Changing a minibinder against a bacterial DUF465 protein

The target is a DUF465 domain-containing protein from bacteria.

Target sequence: MTFFGIFYTISFTIPMDNVESTEEIYKQYQGQHATMERRIRMLLKKSYLTEAEEREIKVLKKKKLYYKDLMENLANSLKRKEKH

Starting binder: DEARRLLRELRRQSREGGPDPRLIRRFASLIEEALREAEREGDPRAFAEASYYIVLARKALRLRGIPEDARRELERLIRRLLEAQERAIEKAAQ

Folding the sequences together gives this model.
Amino acid sequence: MTFFGIFYTISFTIPMDNVESTEEIYKQYQGQHATMERRIRMLLKKSYLTEAEEREIKVLKKKKLYYKDLMENLANSLKRKEKH
Amino acid sequence: DEARRLLRELRRQSREGGPDPRLIRRFASLIEEALREAEREGDPRAFAEASYYIVLARKALRLRGIPEDARRELERLIRRLLEAQERAIEKAAQ
């Protein structure tokens, strides 16, 4: 009884129309993007930023955009290629 | 497109008697070509097509009958591609 209840709960919380977001590589990029977003947010809460921290924010913003681009391009490639 | 056709054939062969090692080698060769092209370009956006090959390679790794040496080769290529991608992003973000 307990194993079925746990599995059912997990299945209910995962949207079925987000199958491509569960792909291992897509999730890996998504994790990188989220980590960089969290780091940027934490740095931006500080009253003062060192020169190194300002440089870090600039680098993180660029990296975040590259990972977002990879996710979007991967999703588009999977959609386009599967139709063919 | 060739990679998708190869994966379909490998999937069919997996159900019938095991994937042909020569077809697996051709599949791995396509992935390596994509990796080399992305490395030459240096632009992280060039890796978008290579990421597609990683998805196909991981689907192939889930097939029954993949020889162990072929499995290790595909896993190595996936690792190399992800590492090259990360290096390209790091360099471009400086």

Every structure and binding effect described here was computed, and however believable, none was measured.

The first mutant had tryptophan in place of the binder's Tyr52, which lay against the target's Leu78 and Lys81, and leucine in place of Ile89, which met target Lys63, Tyr66 and Tyr67. Predicted affinity decreased sharply, and the starting design remained the incumbent, the best so far. No reliable complex emerged. A larger ring or a differently branched side chain may have fitted poorly, but the two cannot be separated.

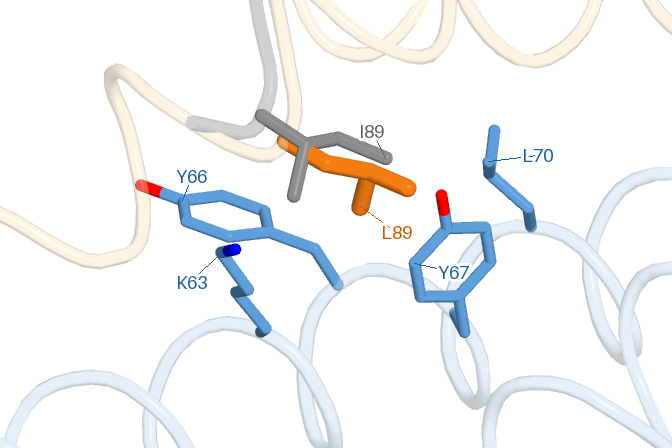
Leucine (new, orange) in place of Ile89 (old, gray), overlaid on the earlier pose with target Lys63, Tyr66, Tyr67 and Leu70 (blue). Each close-up shows one of several predicted models, with close polar atoms joined by dashes; the description keeps to bonds found in a majority of the models.

Next came asparagine in place of Arg4, which touched target Lys81 and Glu82 and hydrogen-bonded to the Lys81 backbone. Predicted affinity was essentially unchanged, and arginine stayed. The shorter asparagine only grazed Lys81, suggesting that these contacts contributed little.

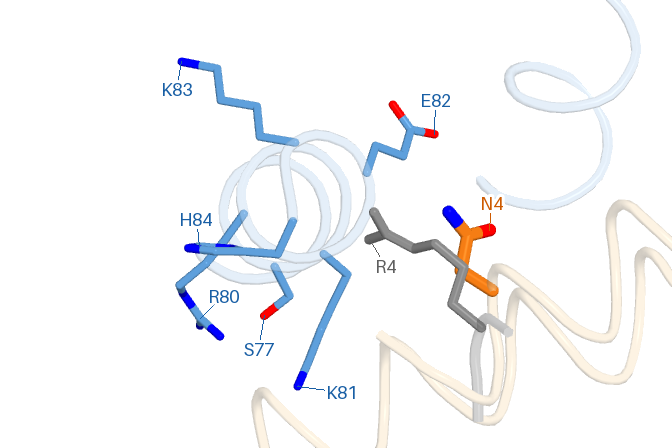
Asparagine in place of Arg4, near target Arg80, Lys81 and Glu82.

Another mutant put tyrosine in place of Lys59, which brushed target Glu23, and leucine in place of Ala93, which rested against target Lys63. It was far inferior by the score and was dropped. It could not be placed on the target with any certainty, leaving crowding by either larger residue as only a guess.

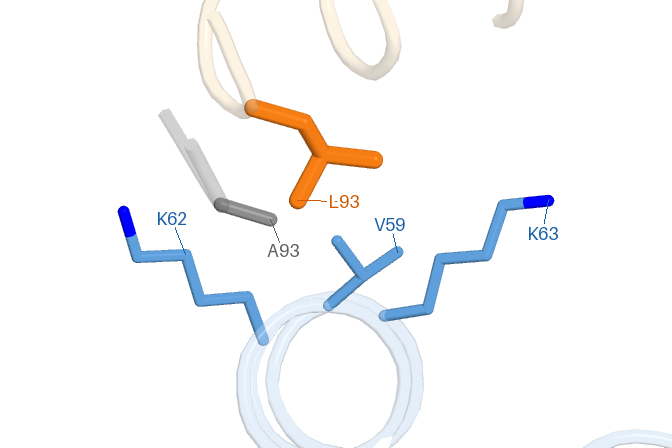
Leucine in place of Ala93, with target Val59, Lys62 and Lys63.

Methionine was then tried in place of Phe47, which scarcely reached target Leu70, with valine in place of Ile89, beside target Lys63, Tyr66 and Tyr67. This mutant was predicted to bind more tightly and became the incumbent. Met47 settled against Leu70, while Val89 kept isoleucine's partners. The binder moved: its Gly42 backbone hydrogen-bonded to target Tyr66, and its Pro44 reached target Asp69 and Leu70. It gave up salt bridges to target Asp69 and Glu24, and Ser51's packing against target Tyr29. A flexible methionine and a smaller valine may together have allowed a snugger fit.

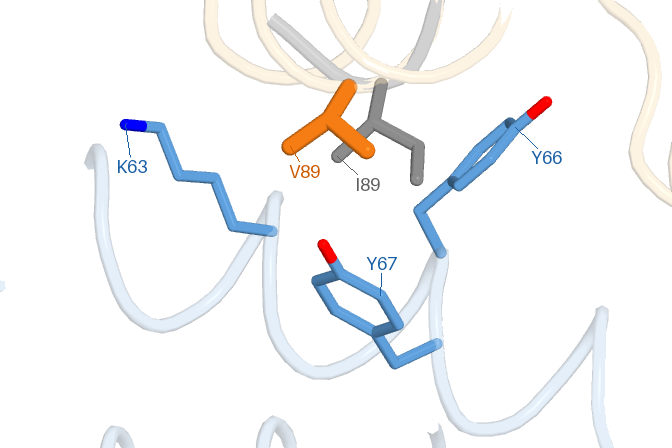
Valine in place of Ile89, with the old binder overlaid on the new pose beside target Lys63, Tyr66 and Tyr67.

The following mutant carried glutamate in place of Gln85, which lay against target Tyr29 and hydrogen-bonded to it. The score was about level, so the incumbent stood. Glutamate preserved both interactions, probably because it has the same reach and can also accept a hydrogen bond from the tyrosine hydroxyl.

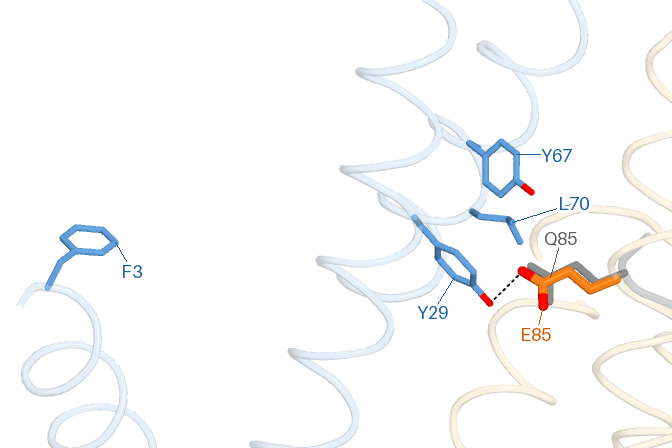
Glutamate in place of Gln85, near target Tyr29, Tyr67 and Leu70.

Tyrosine in place of Arg45, now touching target Asn73, was paired with glutamine in place of Val89, which sat among target Lys63, Tyr66 and Tyr67. A large predicted loss ruled the pair out. There was no trustworthy complex to inspect. A polar amide may suit that aromatic patch poorly, though Tyr45 could equally have been responsible.

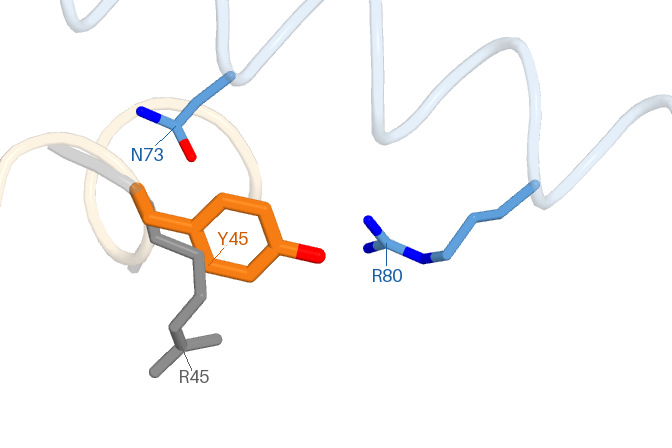
Tyrosine in place of Arg45, overlaid on the earlier pose with target Asn73 and Arg80.

Glutamate then stood in place of Arg79, which had no lasting contact with the target. Predicted affinity hardly moved, and the change was not kept. Glu79 also stayed clear, which likely explains why reversing the charge was tolerated. Elsewhere, Glu49's salt bridge to target Arg80 and Ala93's contact with target Val59 disappeared at no evident cost.

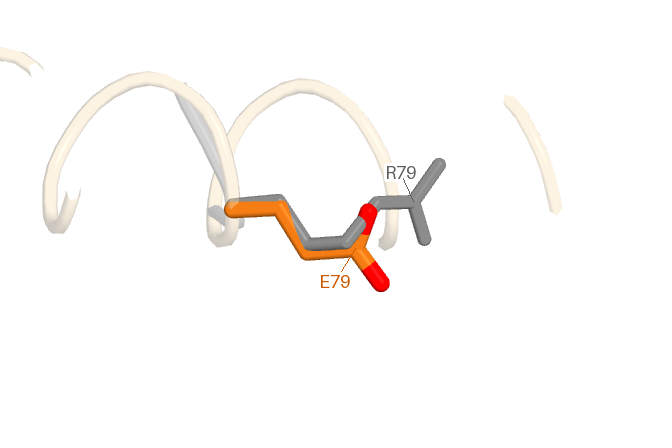
Glutamate in place of Arg79, with the old binder overlaid on the new pose and no target residue near enough to draw.

The next mutant had isoleucine in place of Val89, next to target Lys63, Tyr66 and Tyr67, and leucine in place of Ala92, which also touched Tyr66. It was inferior by the score and was set aside. Ile89 retained valine's partners, and Leu92 added target Lys62 and Lys63, including a backbone hydrogen bond to Lys62. But the binder shifted, loosening Gln85 from target Tyr29, Ala88 from Tyr66 and Ala93 from Lys63. The added bulk may have levered the fourth helix out of position.

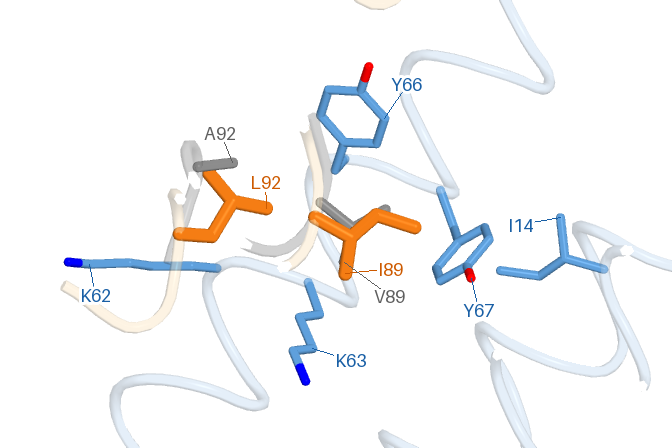
Isoleucine in place of Val89 and leucine in place of Ala92, with the old binder overlaid on the new pose near target Lys62, Lys63, Tyr66 and Tyr67.

Tyrosine in place of Met47, the partner of target Leu70, came with arginine in place of Glu49, which hydrogen-bonded to target Ser77 and formed salt bridges with target Arg80 and Lys81. Predicted affinity decreased, and the incumbent held. Neither new residue engaged the target consistently. The binder slid, gaining contacts through Arg4 and Arg45 but losing those Gly42 and Pro44 had acquired. Arginine was plausibly repelled by the basic patch, and a rigid ring may again have fitted poorly at position 47.

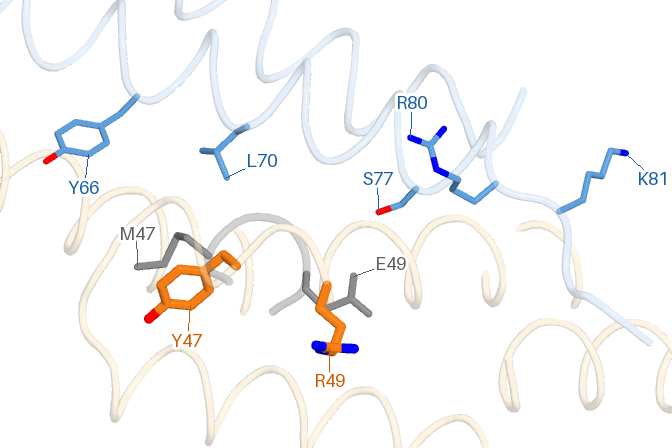
Arginine in place of Glu49 and tyrosine in place of Met47, with target Leu70, Ser77, Arg80 and Lys81.

A further mutant placed isoleucine at Arg58, which just reached target Ser11, and tyrosine at Arg79, which made no regular contact. It was predicted to bind much more weakly and was discarded. No dependable binding arrangement was found, and the sparse original contacts do not explain why.

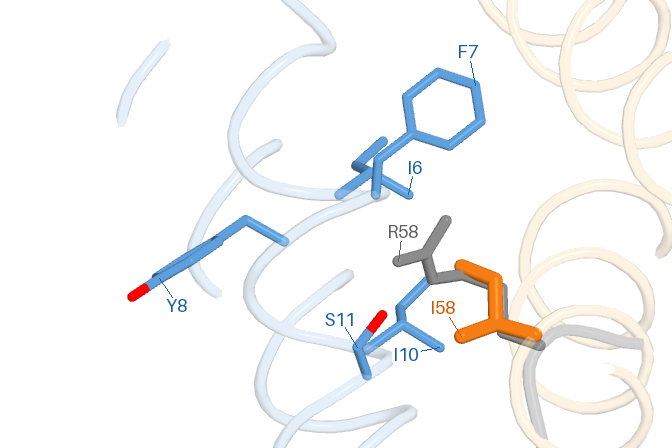
Isoleucine in place of Arg58, overlaid on the earlier pose with target Phe7, Ile10 and Ser11.

Glutamate in place of Arg58, at the fringe of target Ser11, was combined with phenylalanine in place of Ile78, which lay away from the target. The result was a predicted loss, and neither was retained. Glu58 skimmed target Ser11 and Ser21, Phe78 found no partner, and the binder moved, bringing Arg4 against target Glu82. These contacts offer no clear cause.

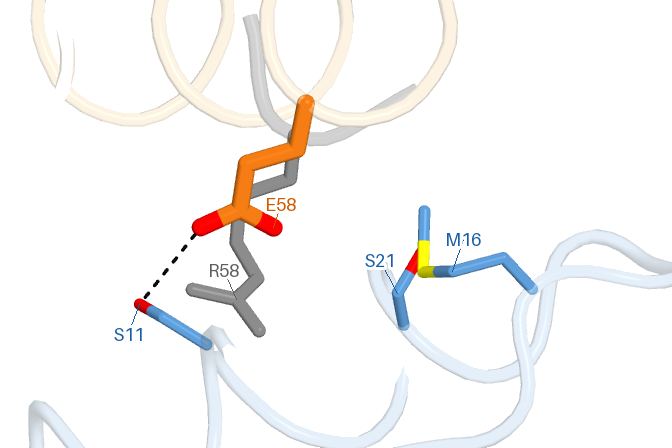
Glutamate in place of Arg58, with the old binder overlaid on the new pose near target Ser11, Met16 and Ser21.

Methionine was tested in place of Leu82, which no longer held a stable contact with the target. The mutant roughly tied with the incumbent, so leucine remained. Methionine made no such contact either, and exchanging similar hydrophobic residues probably disturbed little.

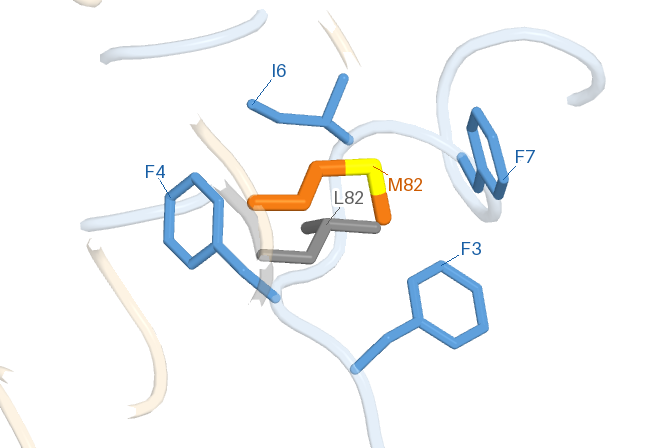
Methionine in place of Leu82, near target Phe3, Phe4, Ile6 and Phe7.

Then came phenylalanine in place of the binder's Leu81, which had no persistent target partner. Predicted affinity increased, making this the incumbent, with Met47 and Val89 still present. Phe81 touched target Tyr29 only lightly, but the binder's Lys59 now lay against target Asp17 and hydrogen-bonded to its backbone. The benefit may have been indirect, with the larger ring adjusting how the binder's helices sat together.

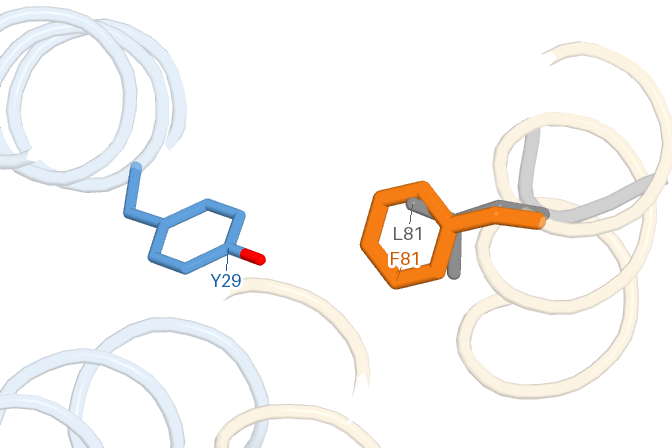
Phenylalanine in place of Leu81, beside target Tyr29.

The mutant after that had methionine in place of Ser51, which rested on target Ile25. By the score it was inferior, and serine was kept. Met51 reached target Ile14 and Tyr29 as well as Ile25, but the binder was displaced and Lys59 lost its hold on target Asp17. The longer side chain apparently won local contacts at the expense of the overall fit.

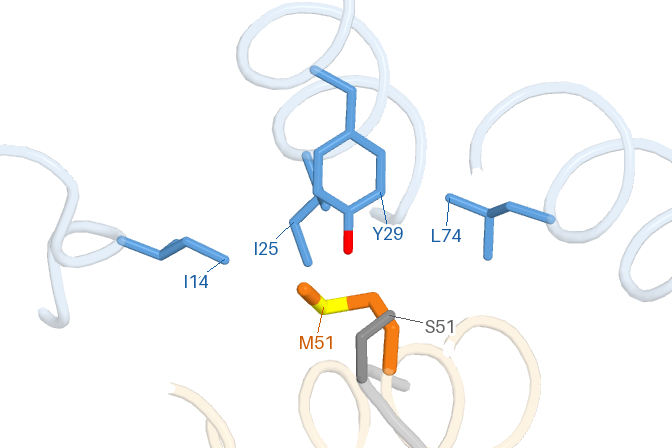
Methionine in place of Ser51, among target Ile14, Ile25, Tyr29 and Leu74.

Isoleucine was introduced in place of both Arg11, which formed a salt bridge with target Asp17, and Ala93, which touched target Lys63. Weaker binding was predicted, so the incumbent remained. Ile11 let go of the target, while Ile93 spread across target Val59, Lys62 and Lys63. As the binder shifted, it lost Arg4's hydrogen bond, Gln85's packing on target Tyr29 and Glu90's salt bridge to Lys63. Removing the charge, crowding the helix end, or both could account for this.

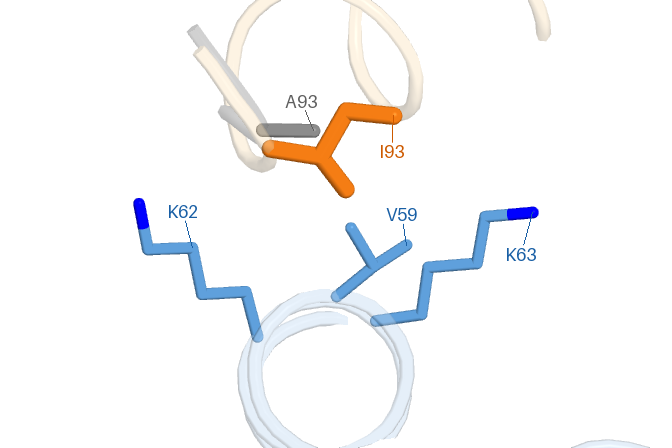
Isoleucine in place of Ala93, with the old binder overlaid on the new pose near target Val59, Lys62 and Lys63.

Serine in place of Gln85, the hydrogen-bonding partner of target Tyr29, was tried with aspartate in place of Glu90, which paired with target Lys63. This brought a predicted loss and was not adopted. Asp90 kept the salt bridge, but Ser85 lost Tyr29, and Lys59's hydrogen bond to the target's Asp17 backbone vanished. Since glutamate had been tolerated at position 85, serine was perhaps too short, although aspartate may have contributed.

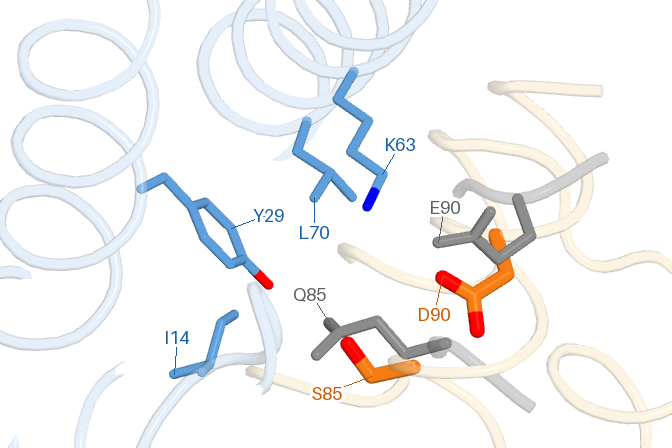
Serine in place of Gln85 and aspartate in place of Glu90, with target Tyr29, Lys63 and Leu70.

The best design overall carried Met47, Phe81 and Val89. It had a confidently modelled interface and was far superior to the start by the score.

Final binder: DEARRLLRELRRQSREGGPDPRLIRRFASLIEEALREAEREGDPRAMAEASYYIVLARKALRLRGIPEDARRELERLIRRFLEAQERAVEKAAQ

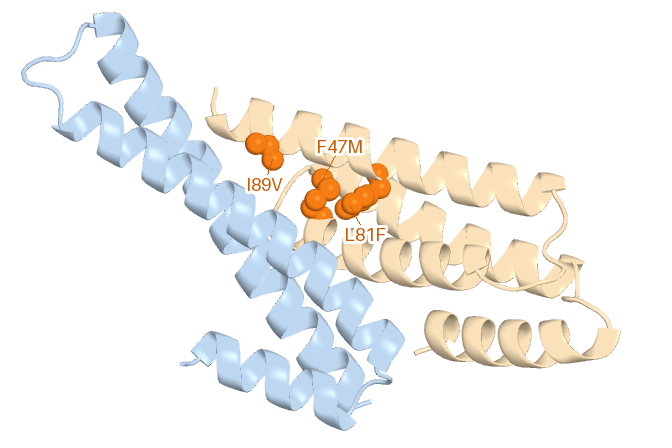
The final complex, with the target pale blue, the binder pale orange and the changed side chains as orange spheres.

The predictions favor a close fit of the binder's third and fourth helices against the target's helical face. Around target Tyr66, Tyr67 and Leu70, they favor compact or flexible nonpolar residues on the binder: Pro44, Met47, Val89 and alanines at 88, 92 and 93. Binder Ala48 and Tyr52 cover target Leu74 and Leu78, a small residue at 51 suits target Ile25, and phenylalanine is preferred to leucine at 81.

Among polar contacts, the favored design has glutamine at 85 reaching target Tyr29, with glutamate doing about as well. Its acidic residues at 49 and 90 face target Lys81 and Lys63, while its Arg11 and Lys59 face target Asp17. Binder positions 4, 79 and 82 tolerated the single changes tried. The predictions argue against methionine at 51 and, less firmly because the changes came in pairs, against bulk at 92 or 93, positive charge at 49, a short residue at 85 and replacing Arg58. Extra contacts at one position did not pay when the binder lost its fit elsewhere.